# Editing a nanobody against a SnoaL-like protein

A protein surface that mixes charged and oily side chains poses two problems at once. A binder has to cover the nonpolar groups closely enough to exclude water, while giving any polar group it buries a new partner. The target here, a SnoaL-like domain-containing protein from Nocardiaceae, presented such a surface across helices, strands and loops.

The target sequence was: MMEFAAAADDAASVDEVVALFVDDAVFDMGGELHQGTSAIARYLQGARDAGFAGPAAGTRHIVTNCLVTVESNETASGQSEWMLIRSAADEAFPIVLSAGRYRDRYRRVDGVWRIAHRAVEY

The starting nanobody sequence was: EVQLLESGGGLVQPGGSLRLSCAASGRTSSIVSMAWFRQAPGKERELVSEIRKSGITDYADSVKGRFTISRDNSKNTLYLQMNSLKPEDTAVYYCNAFVAGHYPLKEYWGQGTLVTVSS

Computed backbone of the complex, before any changes:
């Protein structure tokens, strides 16, 4: 149900990534909270500006060990492991830039599941 | 590490102006954006304006046309020029920086400076 990693890696703009969140979502970066779509967009744009995200960055999120628990018709929770790698066509080996865990809460809004809270542990 | 120190807050009448400053020190070359946030009593902290390393700026709708964000790279100082101030602009204003030397990005905050707009 979650397409954040692909959007973070490949989306043309931050707006496409922000669309995966509810309007009042919280993006919790190791205890630093980014509340609402404007704050989340600013963080995501910063990551793209720094070369950690976006189609030109040469980066890829690898997300594994996904567990999603549906709690009701309108709520769910999830956890997963992530690894951010960078590789270029002319490099012998990919470089691991960072790794961590997502702890998520999801909410169904107008028939679409979206991220209501994402805690990033790293 | 980056350290941020705000100044320039105070009491001003409606329609007045203030200029906030934020001196940045430390690993400032890794800053990818700087911003001003504000928090009014009993409300959540909100983004007021951002300036990216590229020079691109953005503003909350409530301050567009009245506030101007700028950065003096020679002094490592962020500014917020606030004109046509209204009572609803009363808040503690915080300087903020995103630093990219690693992923995930690290966020730094100043201690805040109080702006009061009152007759």
């Amino acid at each position: 149900m979650m397409e954040f990693a692909a959007a973070a890696d490949d989306a043309a703009s931050v707006d496409e990534v922000v669309a995966l969140f509810v309007d009042d979502a919280v993006f919790d970066m190791g205890g630093e909270l980014h509340q609402g779509t404007s704050a989340i967009a600013r963080y995501l744009q910063g990551a793209r500006d720094a070369g950690f995200a976006g189609p030109a960055a040469g980066t890829r999120h690898i997300v594994t060990n996904c567990l999603v628990t549906v709690e009701s018709n309108e709520t769910a929770s999830g956890q997963s492991e992530w690894m951010l790698i960078r590789s270029a066509a002319d490099e012998a080996f990919p470089i691991v830039l960072s790794a961590g865990r997502y702890r998520d809460r999801y909410r169904r809004v107008d028939g679409v599941w979206r991220i209501a809270h994402r805690a990033v542990e790293y | 590490e980056v350290q941020l120190l705000e100044s320039g807050g105070g009491l001003v009448q409606p329609g007045g102006s203030l200029r906030l400053s934020c001196a940045a020190s430390g690993r400032t070359s890794s800053i990818v954006s700087m911003a001003w946030f504000r928090q009014a009593p009993g409300k959540e902290r909100e983004l007021v304006s951002e300036i990216r390393k590229s020079g691109i700026t953005d503003y909350a709708d409530s301050v567009k046309g009245r506030f101007t964000i700028s950065r003096d790279n020679s002094k490592n100082t962020l500014y917020l020029q606030m004109n046509s101030l209204k009572p609803e602009d009363t808040a503690v204003y915080y300087c903020n920086a995103f630093v990219a030397g690693h992923y995930p990005l690290k966020e730094y905050w100043g201690q805040g400076t109080l702006v009061t707009v009152s007759s």

All structures and binding effects described here were computed, and none was measured in an experiment. Each variant was made from the running best and compared with it. The first running best was the starting nanobody, which could not be placed on the target with confidence. CDR1, CDR2 and CDR3 denote the binder's three variable loops.

## Variant 1: P104I

This edit replaced the binder's P104, a CDR3 proline with no established contacts, with isoleucine. It was predicted to impair binding and was dropped. The variant had no reliable placement either. Removing a proline frees the backbone, but no contacts were available to explain the result.

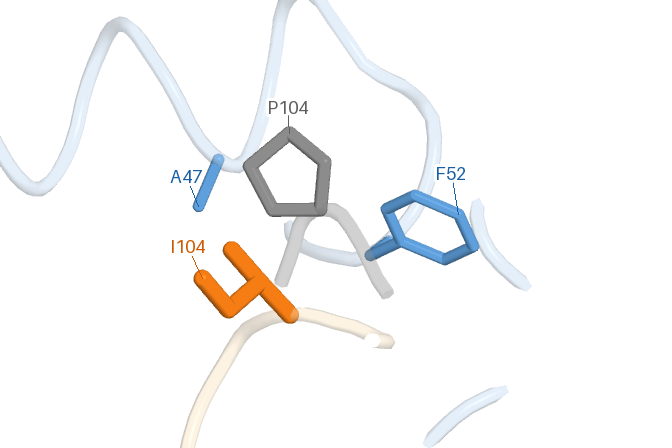
P104I is shown near target A47 and F52, with the old binder laid onto the new pose, the old side chain in gray, the new one in orange and target residues in blue. Dashes in these pictures mark polar contacts in a single prediction; only those that persist from model to model count as bonds in the text.

## Variant 2: Y103I+K106H

In CDR3, aromatic Y103 became isoleucine and positively charged K106 became the mostly neutral histidine. Neither old residue had known partners. Predicted binding was about unchanged, and the starting design remained the running best. The pose stayed uncertain, and two harmless edits could not be distinguished from two that cancelled out.

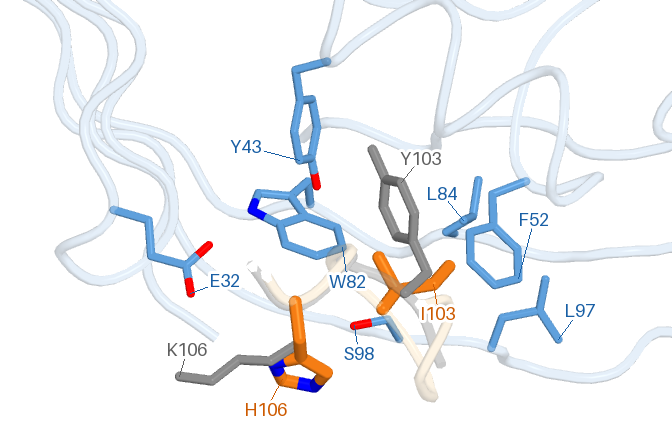
Y103I+K106H is shown with target E32, Y43, F52, W82, L84, L97 and S98.

## Variant 3: F98H+Y103D

Two CDR3 aromatics, F98 and Y103, both without defined contacts, became histidine and aspartate. The calculation disfavored the pair, and it was set aside. No dependable pose emerged. The loop may have missed the nonpolar surface it gave up, although neither edit could be blamed individually.

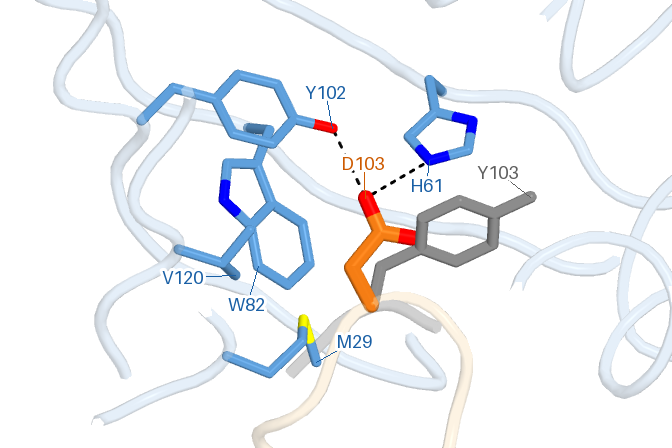
Y103D is shown among target M29, H61, W82, Y102 and V120, with the old binder laid onto the new pose.

## Variant 4: L105W

The binder's L105, in CDR3 and with unresolved surroundings, was enlarged to tryptophan. The result was a predicted loss, so leucine stayed. Tryptophan is also hydrophobic but needs much more room. Without a trustworthy complex, crowding was only one possible cause.

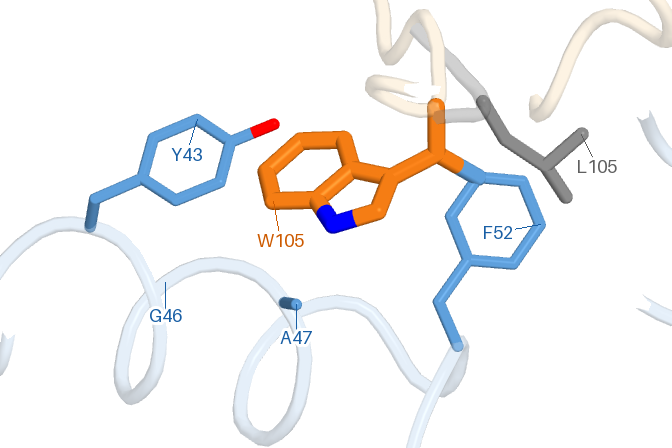
L105W is shown beside target Y43, G46, A47 and F52, with the old binder laid onto the new pose.

## Variant 5: S33E

In CDR1, the small, neutral S33, which had no assigned partner, became a longer, negatively charged glutamate. This was predicted to impair binding, and serine was retained. The binder's position remained unsettled, leaving open whether size or charge mattered.

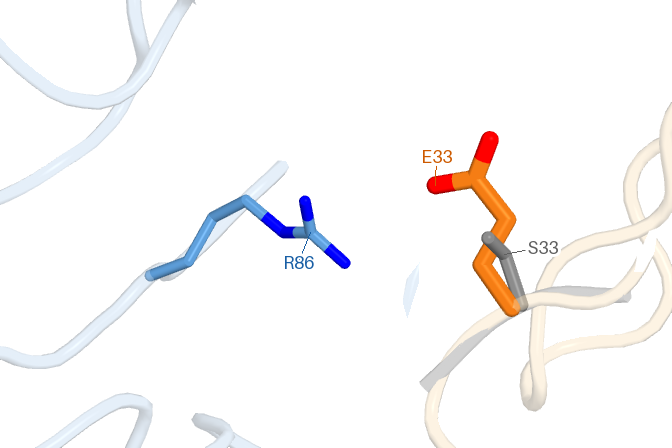
S33E is shown near target R86, with the old binder laid onto the new pose.

## Variant 6: R52K

Lysine replaced the binder's R52, a CDR2 residue whose contacts were undetermined. The edit was disfavored by the calculation and was not kept. There was again no reliable pose. Because both residues are positive, the result suggested a role for arginine's reach or its broad, hydrogen-bonding guanidinium group.

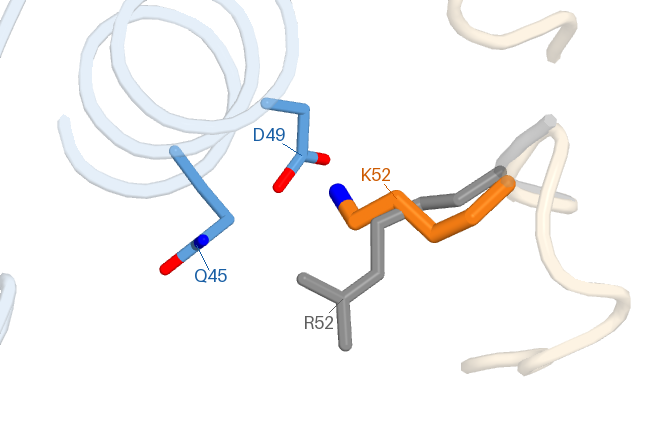
R52K is shown with target Q45 and D49.

## Variant 7: F98E+Y103F

This variant put an acid in place of the binder's F98 and removed the hydroxyl from Y103, neither of which had a settled place on the target. A predicted loss followed, leaving the running best unchanged. The modelled complex was too uncertain to explain the loss or assign it to either edit.

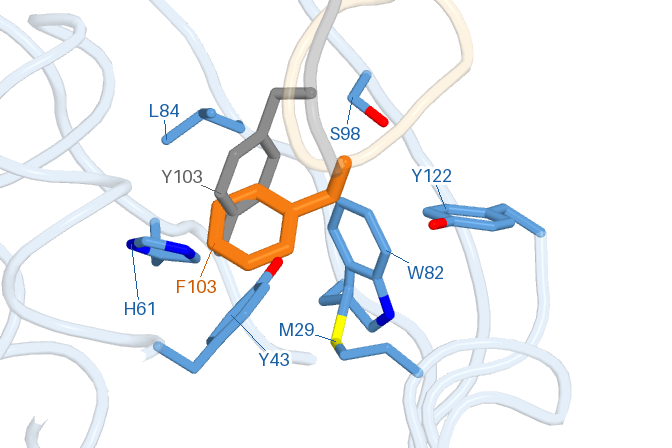
Y103F is shown among target M29, Y43, H61, W82, L84, S98 and Y122.

## Variant 8: Y103L

Here the binder's Y103, still without known contacts, was changed on its own to leucine. The calculation disfavored it, so tyrosine stayed. No credible pose was found, but this single edit suggested that hydrophobicity alone was not enough at this position. Isoleucine had been tolerated alongside K106H, however, so a strict need for a ring could not be inferred.

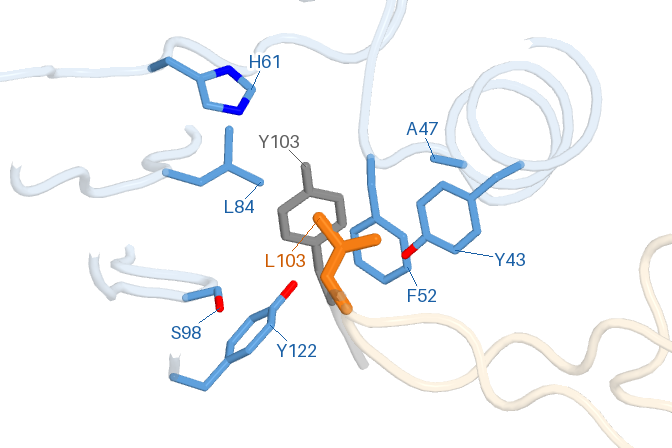
Y103L is shown with target Y43, A47, F52, H61, L84, S98 and Y122.

## Variant 9: H102W

The binder's H102, a CDR3 residue with no established partners, became tryptophan. The edit was predicted to improve binding, and this variant became the running best.

The complex could now be modelled with confidence. W102 lay against target Y122, and its backbone formed a hydrogen bond to target S98. The larger indole ring probably supplied enough nonpolar surface to help the loop settle into one position.

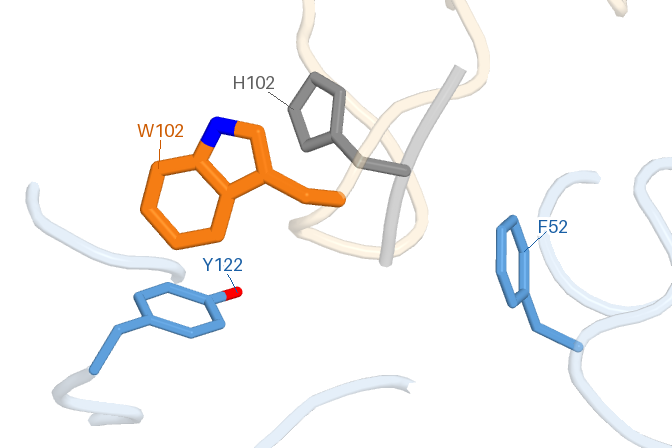
H102W is shown beside target F52 and Y122.

## Variant 10: F98L+E107G

With H102W in place, CDR3 residues F98 and E107 became leucine and glycine. F98 had rested against target H34, R42 and Y43. E107 had formed a salt bridge with target R42 and a backbone hydrogen bond to target E32, while holding its negative charge close to that same glutamate. The pair gave a large predicted gain, and both edits were carried forward.

L98 still touched target R42 and Y43, and G107 kept the backbone bond to target E32. Target R42 gained hydrogen bonds from both the backbone and side chain of binder S33, plus contact with binder A35. The binder gave up the contact of V32 with target A50, that of F37 with target R42, and the bond from W102 to target S98.

Removing E107 plausibly relieved charge repulsion, while the smaller leucine may have let target R42 settle among new partners. Neither edit was tested alone, so the credit belonged to the pair. Losing a salt bridge was evidently compatible with a better prediction overall.

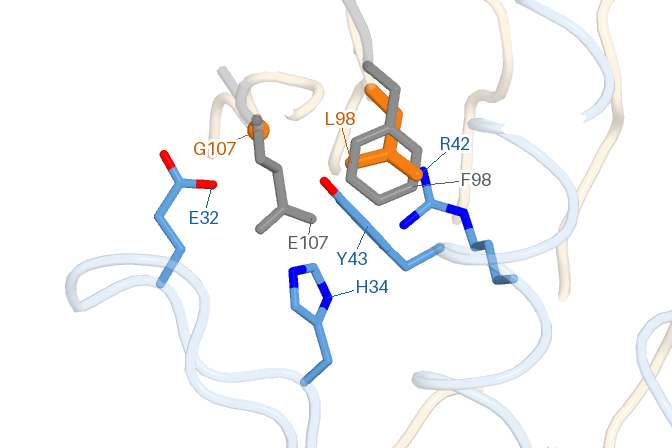
F98L+E107G is shown with target E32, H34, R42 and Y43.

## Variant 11: P104I

Isoleucine again replaced the binder's P104, which in the running best lay against target M29 and Y122. The calculation favored the edit, making this variant the running best.

I104 kept both partners, while its neighbors shifted. Binder A100 met target F52, and binder W102 formed a hydrogen bond to the backbone of target L97. Binder Y103 left target W82 and S98 and gained contact with L97. Releasing the proline's constraint probably let the loop adjust its fit. The same edit had been a predicted loss in the starting design, so that freedom may have been useful only once other contacts held the loop.

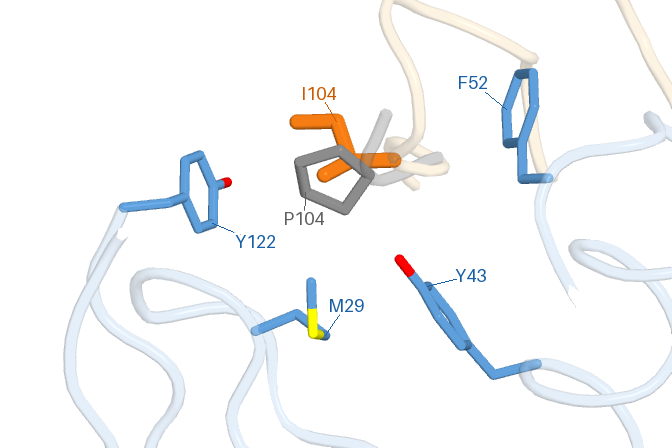
P104I is shown with target M29, Y43, F52 and Y122.

## Variant 12: W102F+Y103D

These edits made the binder's W102 a phenylalanine and Y103 an aspartate. W102 had leaned on target L97 and bonded to its backbone, while Y103 had nestled among target F52, L84 and L97. Together they were predicted to impair binding, and neither was kept.

F102, lacking the indole NH, lost the hydrogen bond and only grazed target F52 and L97. D103 formed a hydrogen bond to target S98 but lost the tyrosine's packing. Salt bridges from binder R52 to target D49 and from binder K106 to target E32 also disappeared. The new polar contact probably could not repay these losses, though each edit's share was unknown.

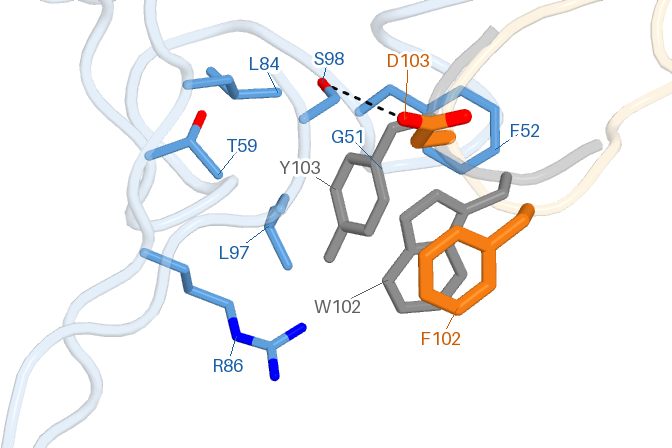
W102F+Y103D is shown with target G51, F52, T59, L84, R86, L97 and S98.

## Variant 13: L105F

Phenylalanine replaced the binder's L105, which had sat among target Y43, G46, A47 and F52 with its backbone hydrogen-bonded to Y43. The predicted loss was large, and leucine was retained.

The variant could no longer be placed reliably. Glycine and alanine leave a shallow hollow on a helix, and leucine appeared to fit this one closely. A larger, flat ring may have pushed the loop away.

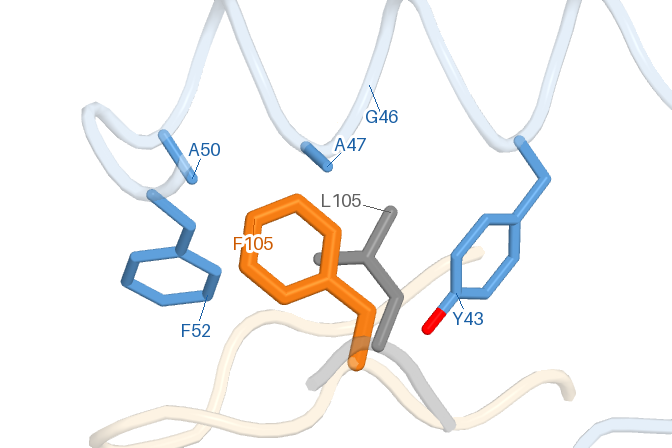
L105F is shown near target Y43, G46, A47, A50 and F52, with the variant laid onto the earlier design's pose.

## Variant 14: L105W

The same leucine, seated against the target helix and F52, was next changed to tryptophan. The calculation strongly disfavored this, and the running best stood.

No dependable pose remained from which to read contacts. Taken with L105F and the earlier L105W, the result suggested that this position had little room for aromatic bulk.

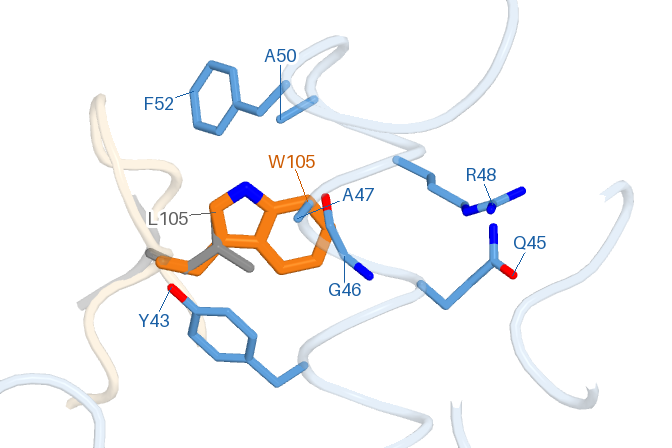
L105W is shown near target Y43, Q45, G46, A47, R48, A50 and F52, with the variant laid onto the earlier design's pose.

## Variant 15: E50Y+A97E

The binder's E50 in CDR2 became tyrosine, and its A97 in CDR3 became glutamate. E50 had lain against target R42 and formed a salt bridge with it, whereas A97 had only brushed that arginine. The pair was predicted to impair binding greatly and was discarded.

The binding geometry became uncertain. Tyrosine could not preserve the salt bridge, and the new glutamate may have lacked the room or orientation to substitute. Either edit, or both, could have caused the loss.

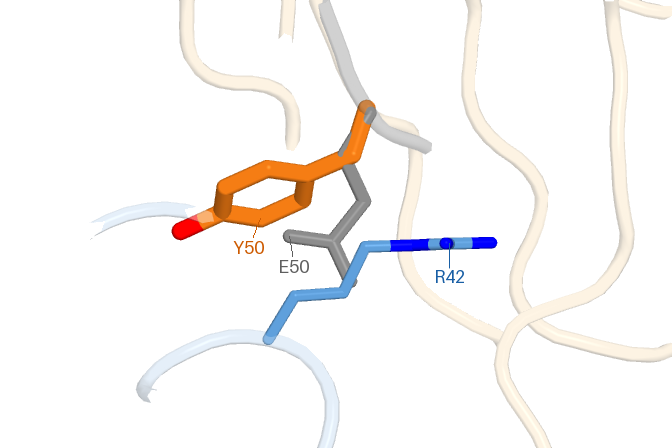
E50Y is shown beside target R42, with the variant laid onto the earlier design's pose.

## The resulting design: F98L+H102W+P104I+E107G

Variant 11 was the best overall, with a confidently modelled interface and a large predicted gain over the start. All four of its edits lay in CDR3.

Its sequence was: EVQLLESGGGLVQPGGSLRLSCAASGRTSSIVSMAWFRQAPGKERELVSEIRKSGITDYADSVKGRFTISRDNSKNTLYLQMNSLKPEDTAVYYCNALVAGWYILKGYWGQGTLVTVSS

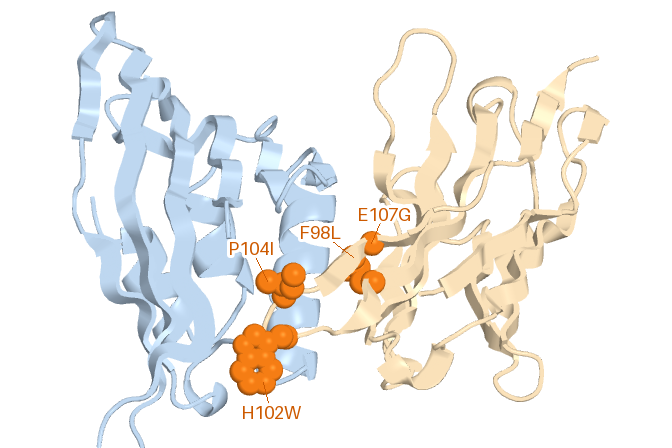
The whole final complex is shown with the target in pale blue, the binder in pale orange and the side chains that differ from the start as orange spheres.

## What the predictions favored against this target

The predictions favored a CDR3 with a closely fitted nonpolar stretch. Binder W102 and Y103 supplied large aromatics that together covered target F52, L84 and L97, with binder A100 also touching F52. Isoleucine at binder position 104 met target M29 and Y122, but was favored only with the other retained edits present. Leucine at position 105 suited the hollow around target G46 and A47.

Polar contacts centered on target R42, which received a salt bridge from binder E50, hydrogen bonds from binder S33 and N96, and packing from binder A35, L98 and framework L47. Binder R52 and K106 supplied positive charges for target D49 and E32, respectively. Leucine at binder position 98 and glycine at 107 were favored as a pair, keeping a backbone bond to target E32 without an acid beside it.

The predictions argued against aromatics at binder position 105, against shrinking W102 while making Y103 acidic, and against E50Y+A97E beside target R42. S33E and R52K were also disfavored, though only in the starting design. Overall, they favored nonpolar side chains matched to the available space and well-placed partners for the target's charges.